# Designing a minibinder against Flowering-promoting factor 1

The target is Flowering-promoting factor 1, from rosids.

Target sequence: MSGVWTFKNGVMRLVENPQGETSSRKKALVHLPSGEVVSSYSMLEEILTGLGWERYYGRDPDLFQFHKRSSIDLISLPGDFSKFNSVHMYDIVIKNPNIFHVRDT

Starting binder sequence: EIVDPRVEIRGHDVRIRVDTDRRTVTLTIDGVVTIYTFKENQSLLIIPFRLDGEEYKAKVMIWDFDGKTFVQILIFNLPN

Every structure and binding outcome described here is a computational prediction, not a measurement.

## 1. Ser43 to Thr

Binder loop residue Ser43, which hydrogen-bonds to target Gln65, becomes Thr. The predicted verdict is an equivalent binder, so the starting design stays. Thr43 makes the same bond, suggesting that the hydroxyl does the same job with or without an added methyl group.

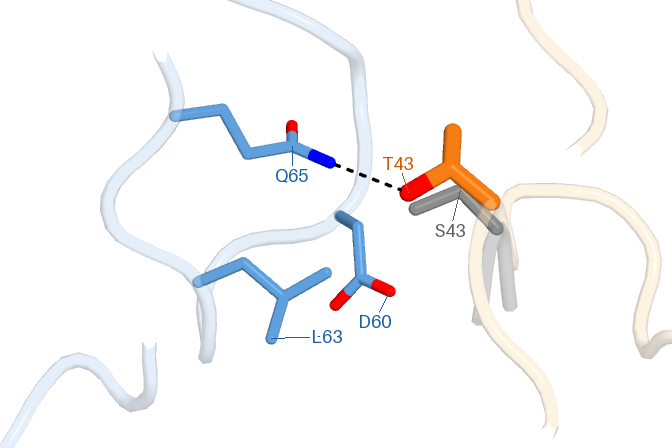
Ser43 to Thr near target Asp60, Leu63 and Gln65, with the old side chain gray, the new one orange and target residues blue. Only one of the repeated predictions is pictured each time, with dashes for its possible hydrogen bonds; the description keeps to bonds found in a majority of the models.

## 2. Phe65 to Asn

Phe65, in binder strand 6, rests against target His67 and Arg69. Once Asn is introduced, the predicted interaction persists essentially unaltered, and Phe stays. Asn65 only grazes His67, so the ring's contacts appear to contribute little.

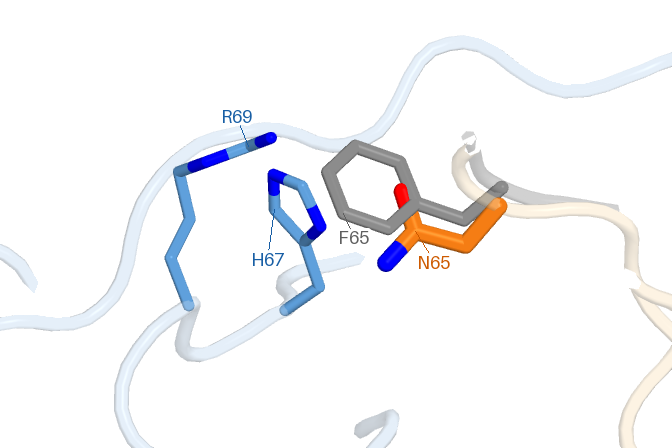
Phe65 to Asn beside target His67 and Arg69.

## 3. Glu8 to Asp

Glu8, in binder strand 1, has no lasting contact with the target. Once it is shortened to Asp, modelled binding is preserved, and the replacement is not kept. Asp8 merely brushes target Trp5 and retains the charge, which probably explains the indifference.

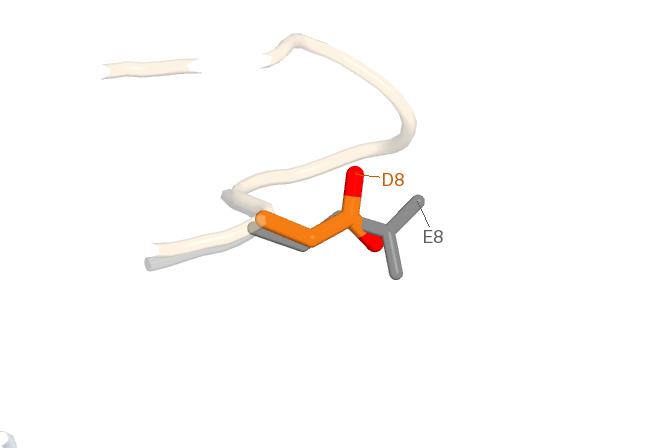
Glu8 to Asp, with no target residue near enough to be drawn.

## 4. Pro5 to Trp, Ile73 to Asp, Phe76 to Lys

Binder loop residue Pro5 touches target Phe7 and Met12. In binder strand 7, Ile73 meets target Phe7 through both backbone and side chain, while Phe76 sits among target Val4, Val87, Tyr90 and Asp91. Should Trp, Asp and Lys be adopted, the target is expected to be held more weakly, so none is kept.

The variant cannot be reliably placed on the target. Putting charges into two largely nonpolar sites is a plausible cause, but no replacement is tested alone.

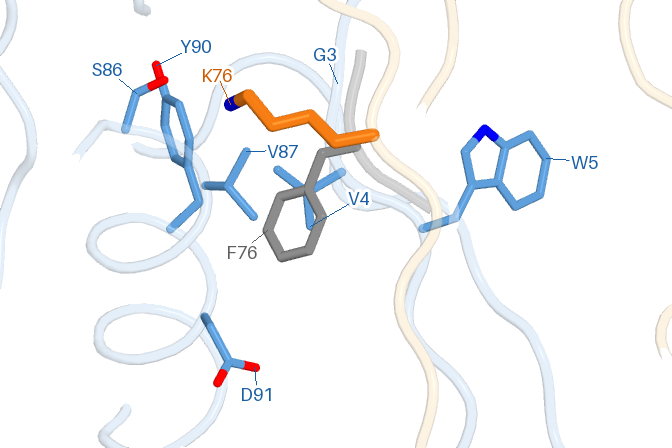
Phe76 to Lys among target Val4, Val87, Tyr90 and Asp91.

## 5. Asn77 to His

Asn77, in binder strand 7, touches target Ser2 and pairs its backbone with target Gly3. It is changed to His. The predicted outcome is no real change, and Asn stays.

His77 keeps the pairing, lies against target Met1 and Trp5, and hydrogen-bonds to the Met1 backbone. Binder Ile73 loses its packing against target Phe7, which may offset these gains.

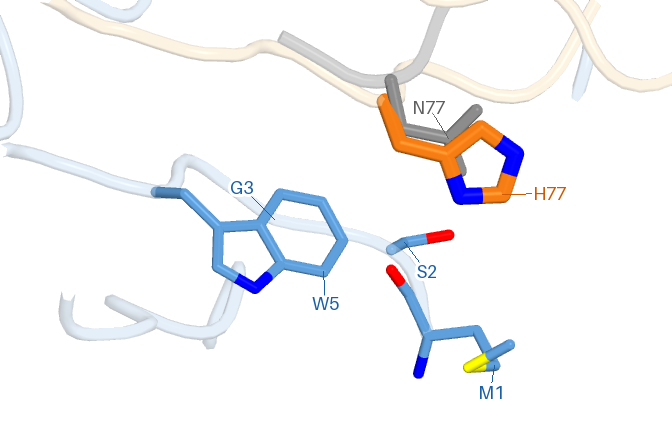
Asn77 to His near target Met1, Ser2, Gly3 and Trp5.

## 6. Pro5 to Val, Trp63 to Phe, Phe70 to Glu

Binder Pro5 contacts target Phe7 and Met12, Trp63 in strand 6 contacts target Tyr56 and Leu74, and Phe70 in strand 7 contacts target Ile72. With Val, Phe and Glu in their places, the variant is predicted to be a weaker binder than the best design so far and is dropped.

No dependable binding arrangement emerges. Shrinking one ring and exchanging another for a charge may remove needed hydrophobic surface, though the three effects cannot be separated.

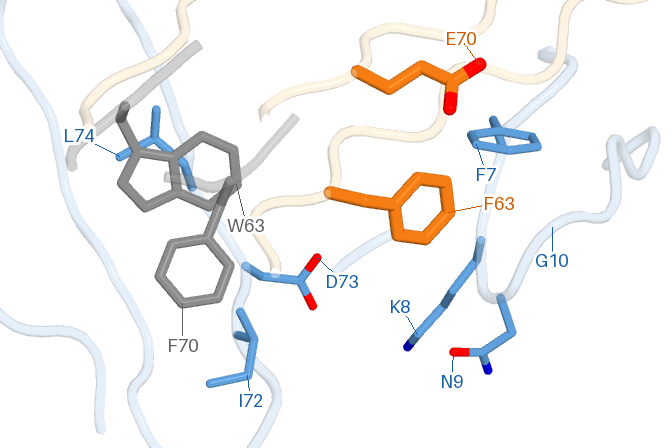
Trp63 to Phe and Phe70 to Glu near target Ile72, Asp73 and Leu74, with the variant laid onto the earlier design's pose.

## 7. Asn41 to Asp, Asp64 to Asn, Leu74 to Ile

Binder loop residue Asn41 shares a backbone hydrogen bond with target Asp60. Asp64, in strand 6, bonds through its backbone to target Tyr56 and forms a salt bridge with target Arg59. Binder Leu74, in strand 7, touches target Val4, Thr6 and Ile94. The computed verdict on the three replacements is an equivalent binder, and none is carried forward.

Asp41 only skims target Arg59 and Asp60, Asn64 keeps just the backbone bond, and Ile74 loses target Val4. The salt bridge therefore seems dispensable.

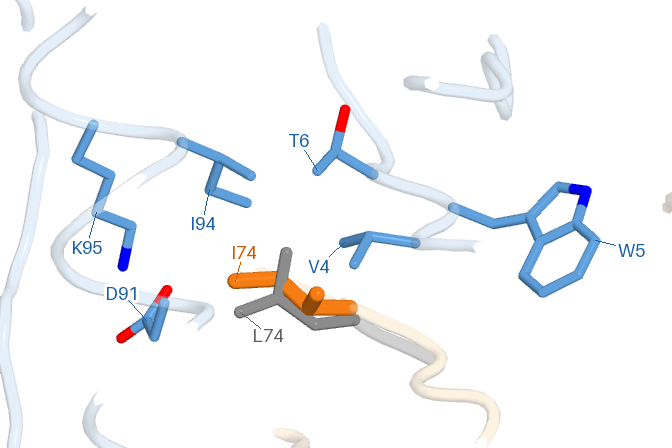
Leu74 to Ile near target Val4, Thr6 and Ile94.

## 8. Met61 to Leu

Met61, in binder strand 6, lies against target Leu74 and Ser76. Once Leu is introduced, the modelled interaction stays about as strong, and Met is retained. Leu61 reaches the same residues, so one medium-sized hydrophobic side chain apparently serves as well as the other.

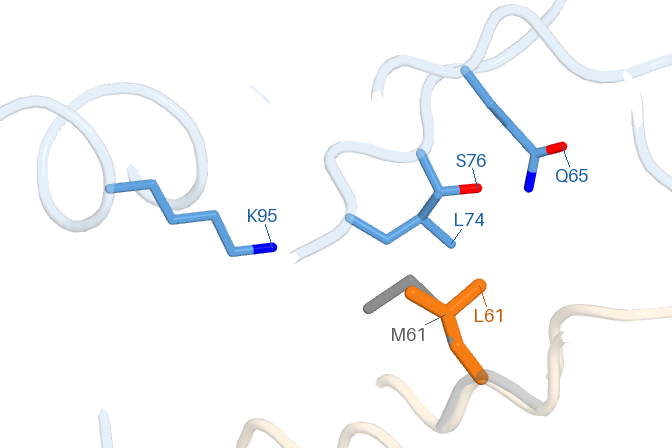
Met61 to Leu beside target Leu74 and Ser76.

## 9. Glu54 to Gln, Phe76 to Tyr, Asn77 to Gln

Glu54, in binder strand 6, makes no persistent target contact. Binder Phe76 occupies the target's Val4, Val87, Tyr90 and Asp91 pocket, and Asn77 meets target Ser2 and Gly3. Once the replacements are made, predicted binding is preserved as in the best design so far, which stays.

Gln54 remains unengaged, Tyr76 adds a hydrogen bond to target Asp91, and Gln77 keeps only the backbone pairing with target Gly3. These conservative changes probably leave the essentials intact.

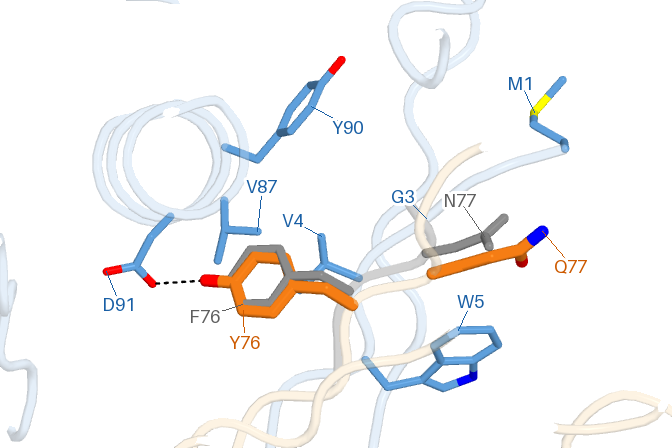
Phe76 to Tyr and Asn77 to Gln near target Gly3, Val4, Val87, Tyr90 and Asp91.

## 10. Phe65 to Tyr

Binder Phe65 leans on target His67 and Arg69. Should Tyr be adopted, the target is expected to be held about equally tightly, so Phe stays. Tyr65 keeps both contacts and adds a hydrogen bond to Arg69, which may be worth little more than the bond to water it would replace.

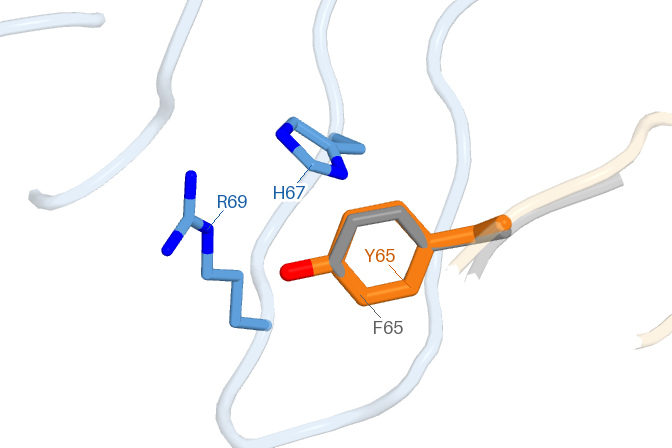
Phe65 to Tyr beside target His67 and Arg69.

## 11. Trp63 to Arg, Asp64 to Ser, Leu74 to Ile

Binder Trp63 touches target Tyr56 and Leu74, Asp64 engages target Tyr56 and Arg59, and the binder's own Leu74 meets target Val4, Thr6 and Ile94. They become Arg, Ser and Ile. The predicted outcome is a decline, and the variant is discarded.

Its placement is too uncertain to assign contacts. Variant 7 tolerates Ile74 and loss of the salt bridge, so suspicion falls on losing the Trp63 ring, although that replacement is not isolated.

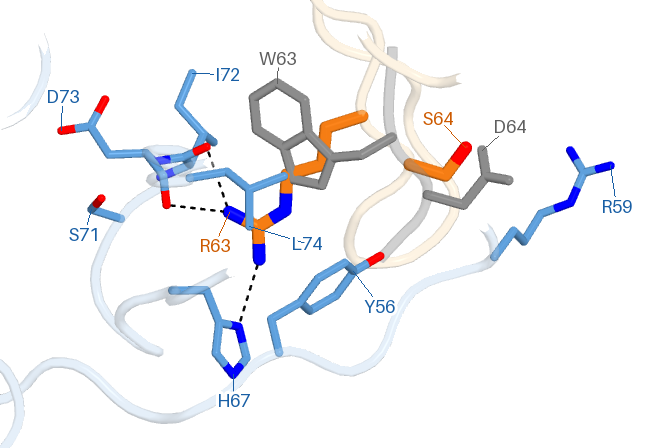
Trp63 to Arg and Asp64 to Ser near target Tyr56, Arg59, His67 and Leu74.

## 12. Glu54 to Lys, Gln72 to Lys, Ile75 to Leu

Binder Glu54 has no regular target partner. In strand 7, Gln72 hydrogen-bonds to target Asp73 and Lys95, while Ile75 pairs its backbone with target Trp5 and touches both Trp5 and Met12. The variant is predicted to bind more weakly than the best design so far and is not kept.

The model settles on no trustworthy complex. Lys72 might be repelled by target Lys95, or Leu75 might suit the strand less well than Ile, but the cause is unresolved.

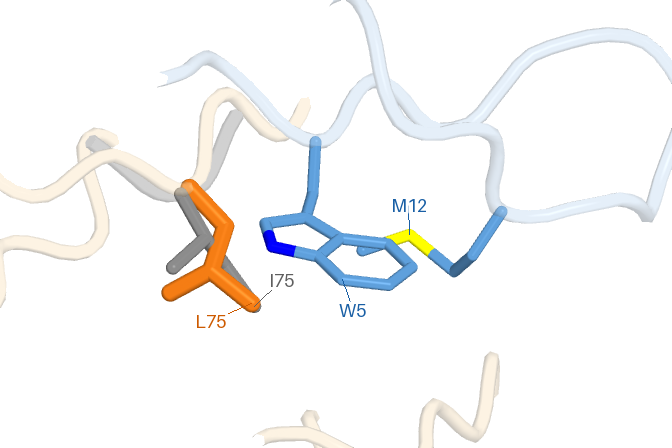
Ile75 to Leu near target Trp5 and Met12, with the variant laid onto the earlier design's pose.

## 13. Phe76 to Tyr

Binder Phe76, surrounded by target Val4, Val87, Tyr90 and Asp91, now becomes Tyr on its own. The predicted verdict is an equivalent binder, and Phe stays. Tyr76 hydrogen-bonds to Asp91 but loses touch with Tyr90. Together with variant 9, this suggests that the hydroxyl is accommodated without adding anything.

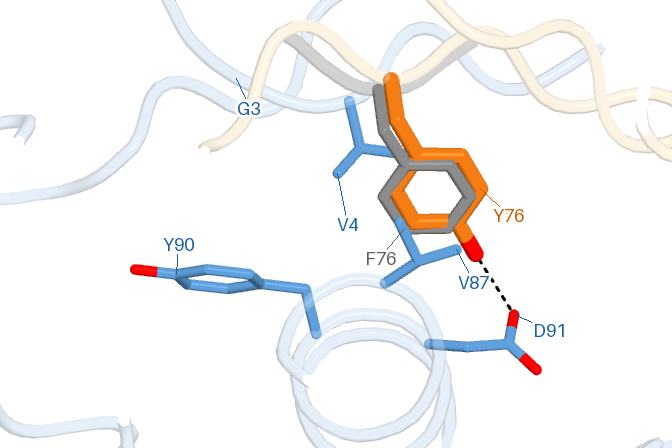
Phe76 to Tyr among target Val4, Val87, Tyr90 and Asp91.

## 14. Leu74 to Gln

Binder Leu74 rests on target Val4, Thr6 and Ile94. Once Gln is introduced, the predicted interaction strengthens greatly, and this variant becomes the best design so far.

Gln74 keeps the Thr6 contact, gives up the other two and hydrogen-bonds to Asp91 on the target's helix. Nearby, binder Lys59 loses its bond to the target Ser76 backbone and approaches target Lys95, while binder Phe76 loses contact with target Tyr90. The likely reason for the gain is that a site bordered by charged residues suits an amide better than a hydrocarbon, which fits the lack of gain with Ile in variant 7.

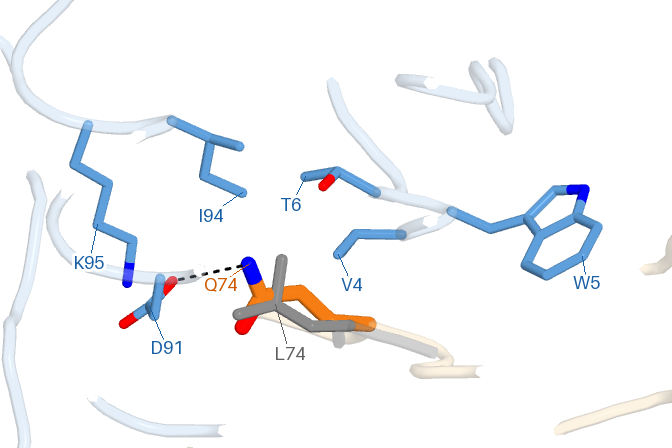
Leu74 to Gln near target Thr6, Asp91, Ile94 and Lys95.

## 15. Met61 to Asp, Phe65 to Arg, Asn77 to Phe

In the binder carrying Gln74, Met61 touches target Leu74, Phe65 touches target His67 and Arg69, and Asn77 pairs its backbone with target Gly3. Once the replacements are made, the modelled interaction is strengthened, and all three join the best design so far.

Asp61 keeps its contact and hydrogen-bonds to target Ser76. Arg65 bonds to target His67 and the backbones of Lys68 and Ser71, lying against Arg69 despite their like charges. Phe77 retains the pairing and touches target Met1. Binder Trp63 also gains target His67 and Ile72. The added hydrogen bonds and packing plausibly outweigh the repulsion, but no single replacement can take the credit.

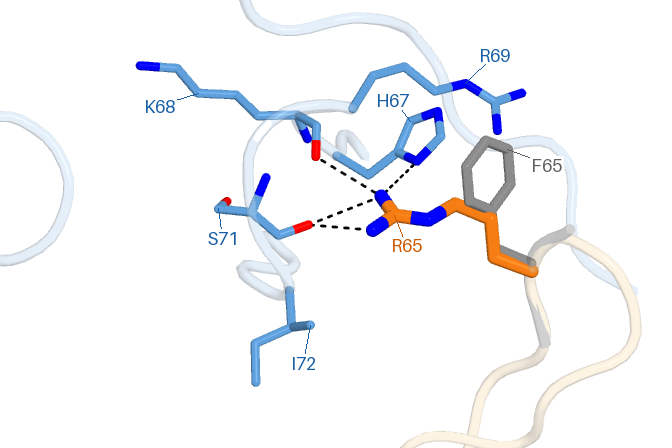
Phe65 to Arg near target His67, Lys68, Arg69 and Ser71.

## 16. Gln42 to Asn

Binder loop residue Gln42 makes only glancing contact with target Asp60. Should Asn be adopted, the target is expected to be held far more weakly, so Gln stays.

Asn42 touches target Gly58 and hydrogen-bonds to target Gln65 and the backbones of Arg59 and Asp60. However, binder Ser43 loses its backbone bond to target Asp60, Trp63 leaves target His67, and Arg65 no longer rests on target Arg69. The shorter side chain may win its local bonds by shifting the binder out of a better overall fit.

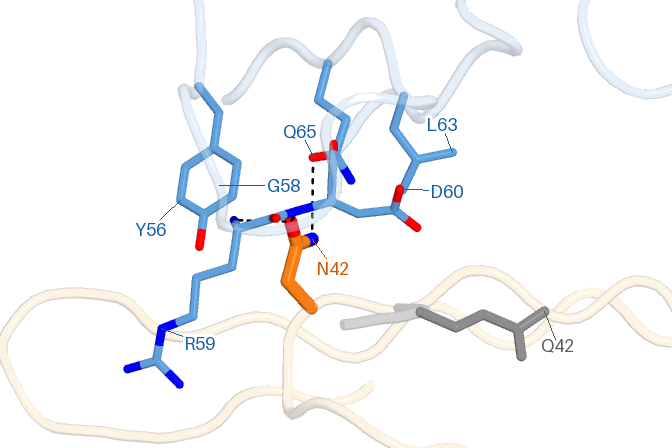
Gln42 to Asn near target Gly58, Arg59, Asp60 and Gln65, with the old binder laid onto the new pose.

## 17. Asn41 to Glu, Lys59 to Trp, Phe76 to Trp

Binder Asn41 brushes target Arg59, Asp60 and Pro61. Binder Lys59, in strand 6, forms a salt bridge with target Asp91 close to Lys95, and Phe76 fills the target's Val4, Val87, Tyr90 and Asp91 pocket. They become Glu, Trp and Trp. The predicted outcome is a steep decline, and none is kept.

Glu41 pairs its backbone with target Asp60, Trp59 trades the salt bridge for contact with target Val87 and His88, and Trp76 keeps the same neighbours. Binder Trp63 and Arg65 both lose target His67. The missing salt bridge or displacement by the bulkier rings could be responsible.

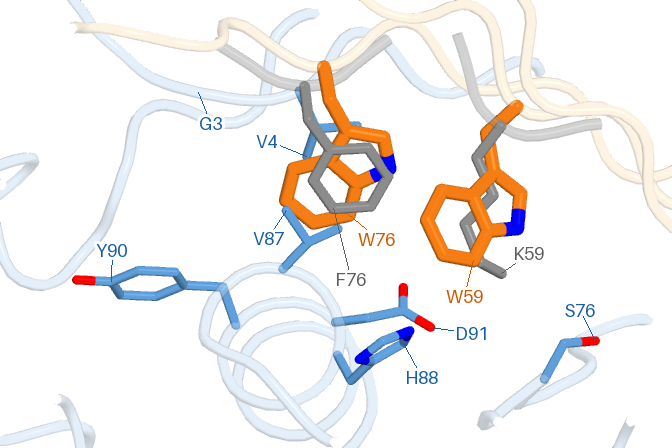
Phe76 to Trp and Lys59 to Trp near target Val4, Val87, His88, Tyr90 and Asp91.

## 18. Leu78 to Phe

Binder loop residue Leu78 lies against Ser86, Val87 and Tyr90 of the target's helix. The Phe variant is predicted to bind no differently from the best design so far, so Leu stays. Phe78 keeps Tyr90 but otherwise contacts target Gly3, Val4 and Asn17, apparently an even trade.

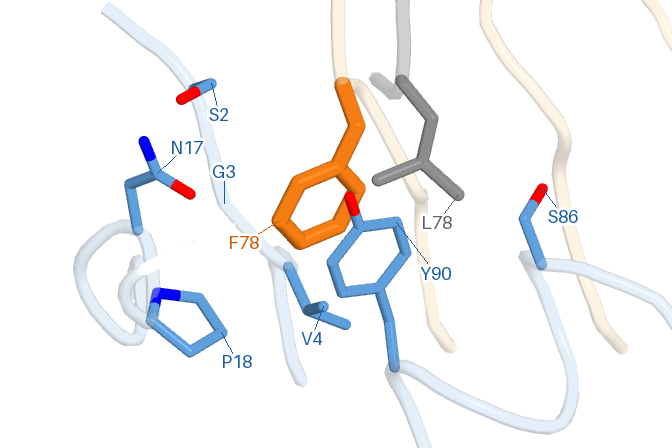
Leu78 to Phe near target Gly3, Val4, Asn17, Ser86 and Tyr90.

## 19. Ile75 to Val

Binder Ile75, which pairs its backbone with target Trp5 and touches Trp5 and Met12, becomes Val. The computed verdict is an equivalent binder, and Ile stays. Val75 loses only Met12, while binder Phe77 gains contact with target Trp5, perhaps making up for the smaller side chain.

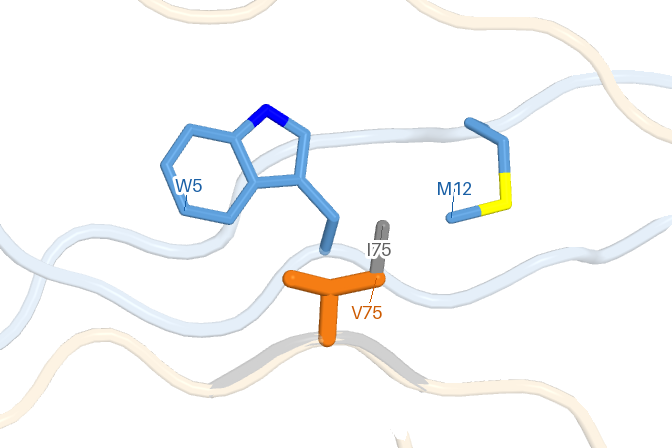
Ile75 to Val beside target Trp5 and Met12.

## The final design

The best design overall is variant 15, which carries Met61 to Asp, Phe65 to Arg, Leu74 to Gln and Asn77 to Phe. It is predicted to bind far better than the starting design, with a confidently modelled interface.

Final binder sequence: EIVDPRVEIRGHDVRIRVDTDRRTVTLTIDGVVTIYTFKENQSLLIIPFRLDGEEYKAKVDIWDRDGKTFVQIQIFFLPN

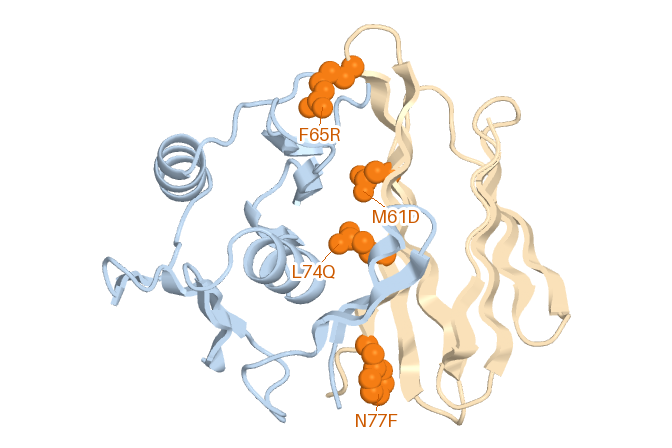
The whole final complex, with the target pale blue, the binder pale orange and side chains that differ from the start as orange spheres.

## What this target wants from a binder

The predictions favor a binder strand whose positions 73, 75 and 77 pair their backbones with target Phe7, Trp5 and Gly3. Nonpolar side chains suit it: Ile at 73, Ile or Val at 75, and Phe or Tyr at 76, facing target Val4, Val87 and Tyr90. Position 74 is the exception, where Gln, bonding to target Asp91, gives the largest predicted gain and the only one traced to a single replacement.

On the binder's neighbouring strand, the favored design keeps Lys59 opposite target Asp91 and Trp63 against target Tyr56, His67, Ile72 and Leu74. The binder's hydrogen-bonding Asp61 and Arg65 and aromatic Phe77 are favored as a set. Conservative replacements at binder positions 8, 43 and 78 make little predicted difference.

The predictions argue most directly against shortening binder Gln42 to Asn. Less certainly, because the replacements come in groups, they disfavor charges at binder positions 70, 72, 73 and 76, loss of Pro5 or Trp63, and Trp at both 59 and 76. An extra hydrogen bond often brings no predicted benefit, so it should not be bought at the cost of the wider fit.